Researcher: An exposed phenylalanine sits on a helix rich in charged residues, beside a strand, in our target, a flavodoxin-like domain-containing protein from a Clostridiaceae bacterium. The binder is a nanobody, numbered sequentially rather than by an antibody scheme.

The target sequence: MNVKIVYFSKTGHSKKIAEAVGEALSVDVLNIEDKPSLFAVDLLIIVGGIYNGLSAPEVLQFGEKLKPSMTQRAAIITSSAFRKDSQDRLSLTLKSNYIEVMGECIVRGSFAIISMGSPNRKDFDVAIQFTSDIIADIERASPNASGSEA

The starting nanobody: QVQLVESGGGLVQPGGSLRLSCAASGFTLNIGIMGWFRQDPGKEREFVAALRWRDGSTAYADSVKGRFTISRDNAKNTLYLQMNNPKPEDTAVYYCARIFAPLSDPSEEYVQYWGQGTQVTVSS

Predicted complex (target, then binder):
């Protein structure tokens, strides 16, 4: 299965989350600012933050350009200081482009508001488990080559 | 259009039983966990029980262990909470939730979708 992670990060939190997931699952991690080329991806994980209650414009613009030939499916990992923030506009944009959105995971403990320090290990574990669950669900539902076990 | 629709709330006598239902639509149940939270007026929402849909494994708050049972019906995409031997302190609004967290830590901060809630009142 061809899985890619893309991120956009102003403060470094989304980058650290993307890198942790990529390392744990051996998946390529690409910066949206590098304008990565995507073709025939089975699952695209989009990692981004919420700034002033909104998705970063860079993430929205990237999502607007996505097509099914680039990726069949997407999932969103959102880094936010506030539980109630979500990337609803990104999700709607992906759906309007005929990309299947598998879900959105919101993590917040990686902001160092209290400690000014390290990301929350629990947020990394949650993001890793979310992505692993999606991969497992796709593999279970994927039509395998019919007749291959005869 | 994700929907979580709770039903089955109402008035129950102490020591009786009640079953809550949560019909889910608009998302795959095999990713993450599903669960129940409850809230008294003026208090924080607290975890009650959770279930990982893919394998049926469960977790419970200590306050309800042995009295409440969480379960699912795959064919109906429905989550249940069986409330046996309810006590007055179980009186609350009960919320169905979709949670992206491990069963070992089904914290409210990782809830993606909430239901509207259903009132359970345990009368004296």
């Amino acid at each position: 299965m061809n899985v890619k992670i893309v991120y956009f990060s102003k403060t470094g939190h989304s980058k650290k989350i993307a890198e942790a997931v990529g390392e744990a699952l051996s998946v390529d991690v690409l910066n949206i600012e590098d304008k990565p080329s995507l073709f025939a991806v089975d699952l695209l994980i989009i990692v981004g933050g919420i700034y002033n209650g909104l998705s970063a414009p860079e993430v929205l613009q990237f999502g607007e350009k996505l097509k099914p030939s680039m990726t069949q499916r997407a999932a969103i990992i959102t880094s936010s200081a506030f539980r109630k923030d979500s990337q609803d506009r990104l999700s709607l944009t992906l759906k309007s482009n005929y990309i299947e959105v598998m879900g959105e995971c919101i993590v917040r403990g990686s902001f160092a508001i209290i400690s000014m320090g390290s990301p929350n290990r629990k947020d990394f574990d949650v993001a890793i488990q979310f992505t692993s669950d999606i991969i497992a669900d796709i593999e279970r539902a994927s039509p395998n080559a019919s007749g291959s076990e005869a | 259009q994700v929907q979580l629709v709770e039903s089955g709330g109402g008035l129950v006598q102490p020591g009786g039983s009640l079953r809550l239902s949560c019909a889910a639509s608009g998302f795959t149940l095999n990713i993450g966990i599903m669960g129940w939270f409850r809230q008294d007026p003026g208090k924080e929402r607290e975890f009650v029980a959770a279930l990982r849909w893919r394998d049926g494994s469960t977790a419970y708050a200590d306050s309800v262990k042995g009295r409440f049972t969480i379960s699912r019906d795959n064919a109906k995409n429905t989550l249940y909470l069986q409330m046996n031997n309810p006590k007055p302190e179980d009186t609350a609004v009960y919320y169905c939730a979709r949670i992206f967290a491990p069963l070992s830590d089904p914290s409210e901060e990782y809830v993606q979708y909430w239901g509207q809630g259903t009132q359970v009142t345990v009368s004296s």

Modeller: Every verdict on binding here is computed from predicted structures, with nothing measured. Initially, binder I31 and F100 rest against that phenylalanine, target F130, while binder R52 and R54 form salt bridges with target D133.

Researcher: Binder E108, in CDR3, makes a backbone hydrogen bond to target R83. Does the E108P variant show enhanced predicted affinity over the start?

Modeller: Yes, enhanced in the prediction, so it becomes the working design. The proline has no lasting target contact, and binder D105 stops leaning on target K122. Proline may stiffen the loop, but the contacts don't explain the gain.

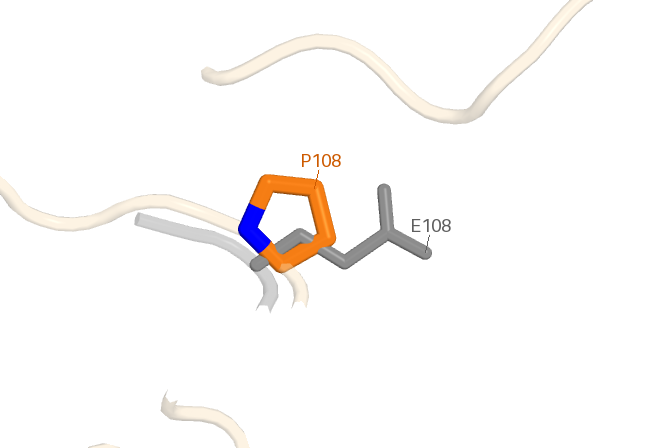
E108P, with the old binder laid onto the new pose, the old side chain gray and the new orange; target residues, blue elsewhere, are too distant to draw. Only one of the repeated predictions is pictured each time, with dashes for its possible hydrogen bonds; only those that persist from model to model count as bonds in the text.

Researcher: Binder F100, in CDR3, lies against target C105 and F130. True or false: F100W weakens predicted binding.

Modeller: True, it is predicted to be far weaker, with no reliable placement on the target. Tryptophan may be too bulky for the space between strand and helix.

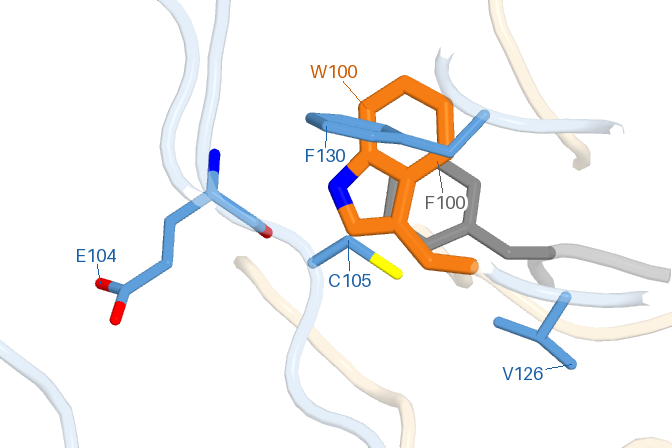
F100W with target E104, C105, V126 and F130.

Researcher: Binder N30, in CDR1, grazes target D137 and R140. Tell me plainly whether N30S with F100L, replacing that same ring, helps or harms.

Modeller: It harms predicted binding greatly, and the pose is uncertain. This pair alone can't show which edit is responsible.

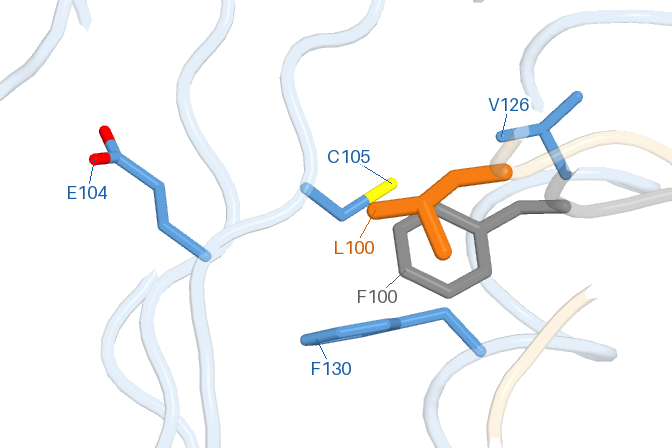
F100L from the paired variant, with target E104, C105, V126 and F130.

Researcher: Binder R54, in CDR2, pairs with target D133 and touches A136. Is binding diminished when R54N accompanies F100M?

Modeller: Yes, diminished in the prediction, with no dependable pose. Losing either the positive charge or the aromatic ring could account for it.

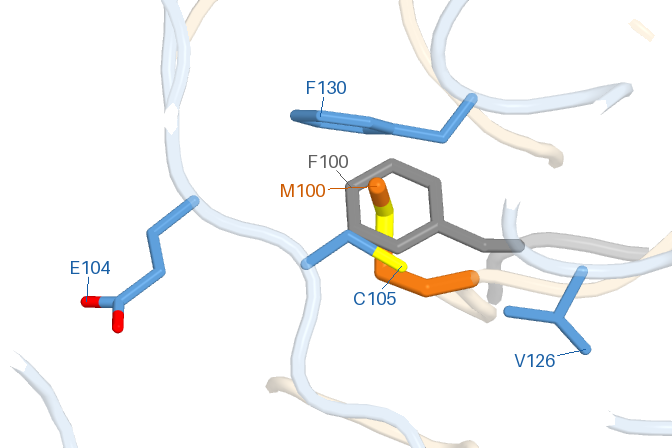
F100M with target E104, C105, V126 and F130.

Researcher: Does F100L alone, replacing the ring against target C105 and F130, enhance affinity over the working design?

Modeller: No, predicted affinity is diminished. Leucine reaches both residues, and binder Q112 gains a hydrogen bond to the backbone of target E104, but the flat ring probably fills the space better. The earlier pair's steeper fall suggests N30S carries its own cost there.

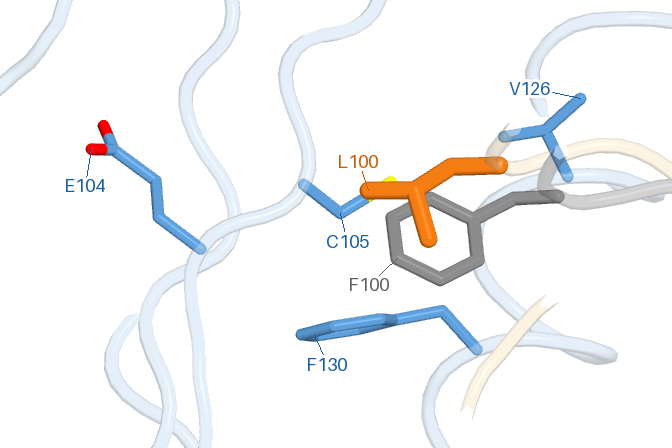
F100L alone, with target E104, C105, V126 and F130.

Researcher: True or false: R54W, replacing the arginine beside target D133 and A136, makes a weaker binder.

Modeller: True, much weaker as modelled, and its placement is unresolved. Tryptophan, like asparagine, cannot form the salt bridge, so this acidic stretch probably favors a positive charge.

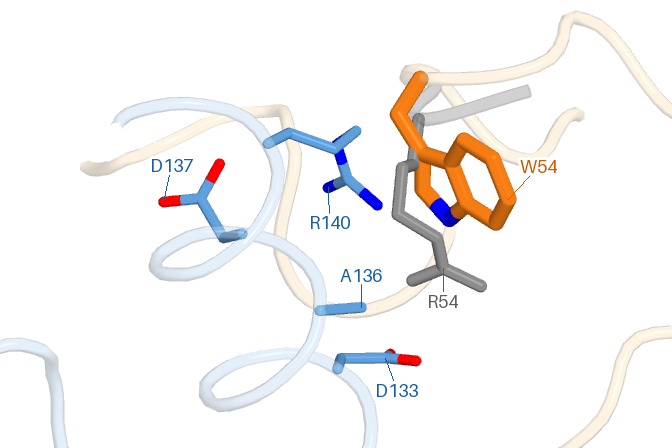
R54W with target D133, A136, D137 and R140.

Researcher: Binder Q112, in CDR3, brushes target E104, C105 and I106. Tell me plainly whether Q112Y helps or harms.

Modeller: It harms predicted binding severely, leaving no trustworthy pose. A slim amide may suit the strand's backbone better than a bulky ring.

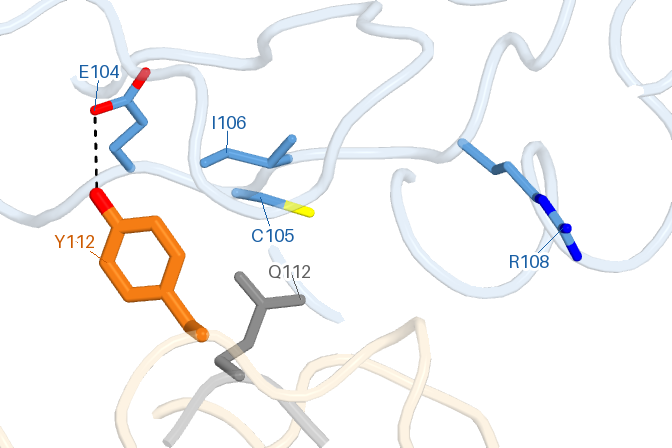
Q112Y with target E104, C105, I106 and R108.

Researcher: Binder I31, in CDR1, nestles against target M102, F130 and I134. Is binding diminished in the I31A variant?

Modeller: Yes, computed binding is greatly diminished, and no clear pose emerges. Alanine is probably too short to cover that hydrophobic patch.

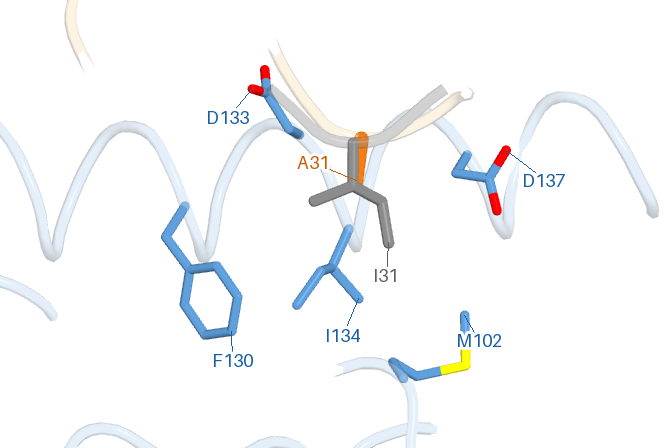
I31A laid onto the earlier pose, with target M102, F130, D133, I134 and D137.

Researcher: Binder A101, in CDR3, only skims target Q129. Does the A101G variant show enhanced affinity?

Modeller: No, predicted affinity is comparable, so alanine stays. Glycine still skims that residue. Binder Q112 gains packing against target C105 while binder I31 loses it against target F130, perhaps an even trade.

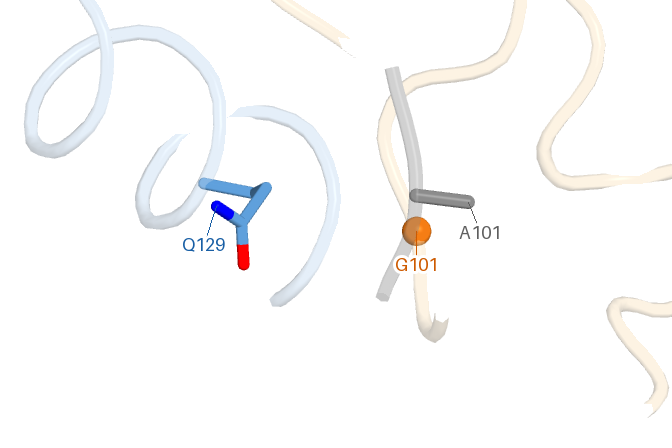
A101G with target Q129.

Researcher: Binder M34, in CDR1, has no persistent target contact. True or false: M34L weakens binding.

Modeller: False, predicted binding is stronger, and M34L joins the working design. Leucine makes no persistent contact either, so the interface offers no explanation. It might support the loop from within.

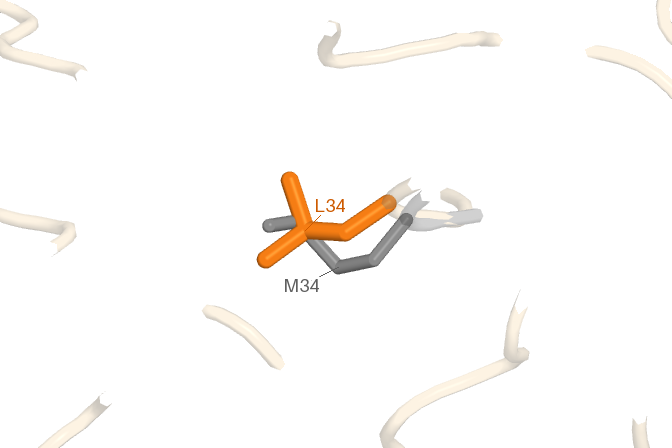
M34L, with no target residue near enough to draw.

Researcher: Binder P102, in CDR3, lightly touches target Q129. Tell me plainly whether P102K helps or harms.

Modeller: It helps predicted binding and is kept. Lysine's contact is just as light, but binder R52 regains its salt bridge with target D133, and binder Q112 settles against target I106. Removing proline may let the loop adjust, or the charge may suit the acidic helix.

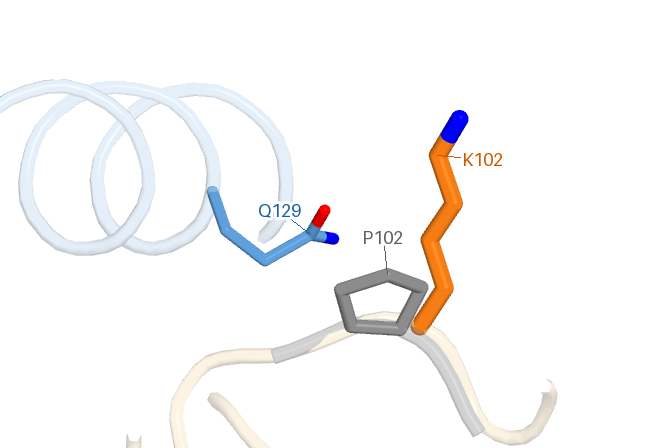
P102K with target Q129.

Researcher: Binder N30 now hydrogen-bonds to target D137, and binder F100 meets target C105, V126 and F130. Is binding diminished with N30I plus F100H?

Modeller: Yes, sharply diminished in the prediction, with the pose in doubt. Isoleucine's side chain cannot hydrogen-bond, and histidine is more polar than phenylalanine. Either could matter.

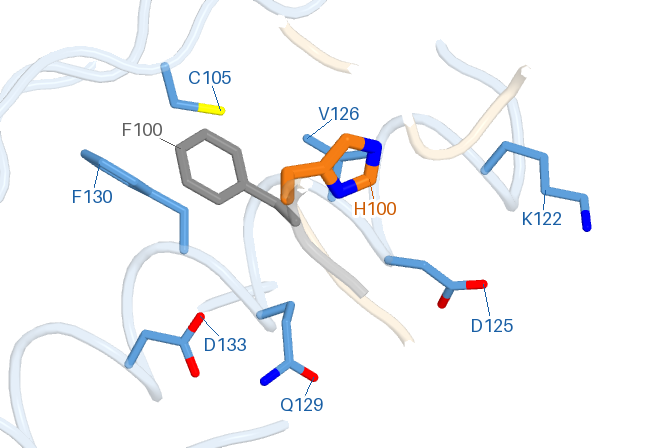
F100H laid onto the earlier pose, with target residues including C105, V126 and F130.

Researcher: True or false: R52Y with F100V, replacing a salt bridge to target D133 and that same ring, weakens binding.

Modeller: True, expected binding is far weaker, without a convincing pose. Tyrosine lacks the charge and valine the reach, though their effects can't be separated.

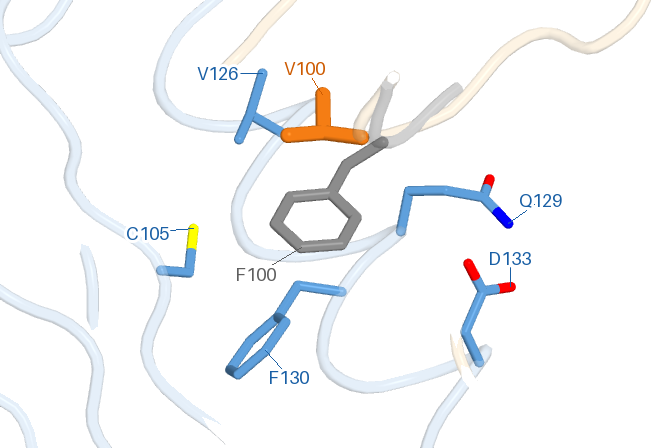
F100V laid onto the earlier pose, with target C105, V126, Q129, F130 and D133.

Researcher: Binder A101 still grazes target Q129. Does A101G enhance affinity over the present working design?

Modeller: No, predicted affinity is greatly diminished. Glycine keeps that faint contact, but the pose shifts. Binder I31 leaves target M102, binder R54 leaves target R140, and binder Y110 loses a hydrogen bond to target D125. With the neighbouring proline gone, glycine may loosen the loop too much.

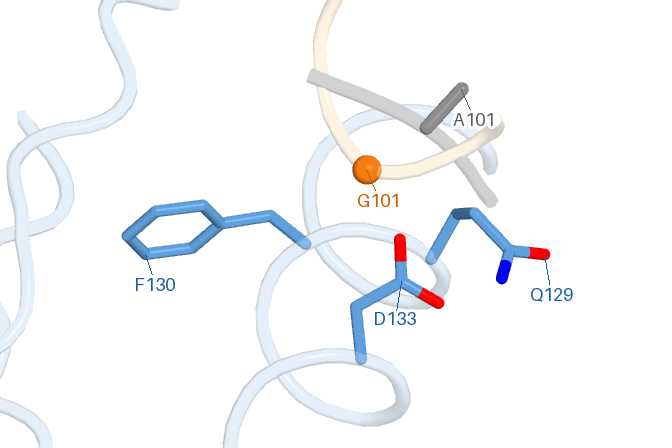
A101G, with the old binder laid onto the new pose, beside target Q129, F130 and D133.

Researcher: Binder I33, in CDR1, has no stable target contact, and binder Y113, in CDR3, just reaches target I106. Tell me plainly whether I33L with Y113H helps or harms.

Modeller: The pair helps predicted binding, and both are kept. Neither new residue holds a target contact, and binder R52 loses its salt bridge with target D133. The contacts don't explain the gain, and neither edit can take sole credit.

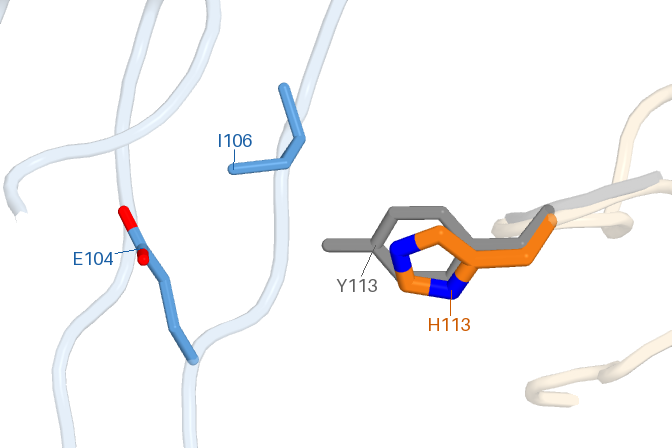
Y113H with target E104 and I106.

Researcher: Which design is best overall?

Modeller: The one carrying I33L, M34L, P102K, E108P and Y113H. It is predicted to bind far better than the start, with a confidently modelled interface.

Its sequence: QVQLVESGGGLVQPGGSLRLSCAASGFTLNIGLLGWFRQDPGKEREFVAALRWRDGSTAYADSVKGRFTISRDNAKNTLYLQMNNPKPEDTAVYYCARIFAKLSDPSPEYVQHWGQGTQVTVSS

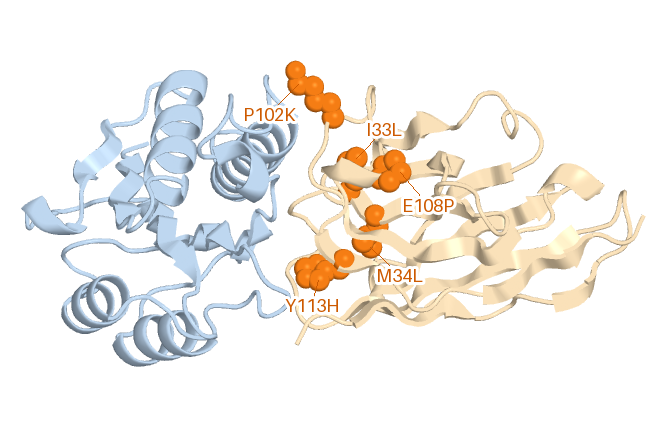
The final complex, with the target pale blue, the binder pale orange and side chains differing from the start as orange spheres.

Researcher: What does this target want from a binder?

Modeller: The predictions favor close-fitting hydrophobic side chains around target F130: isoleucine at binder position 31 and phenylalanine at 100. Polar partners surround them. On the helix, binder R54 and the G32 backbone meet target D133, binder N30 meets target D137, binder E109 pairs with target K122, and binder Y110 packs alongside and hydrogen-bonds to target D125. On the strand, binder Q112 hydrogen-bonds to the backbone of target I106.

In the binder, the predictions disfavor shrinking I31, replacing F100, removing the charge of R54, putting tyrosine at 112, or placing glycine at 101 in the later loop. They favor keeping the main contacts and editing loop positions that touch the target little, bearing in mind that an edit harmless in one design can be costly in another.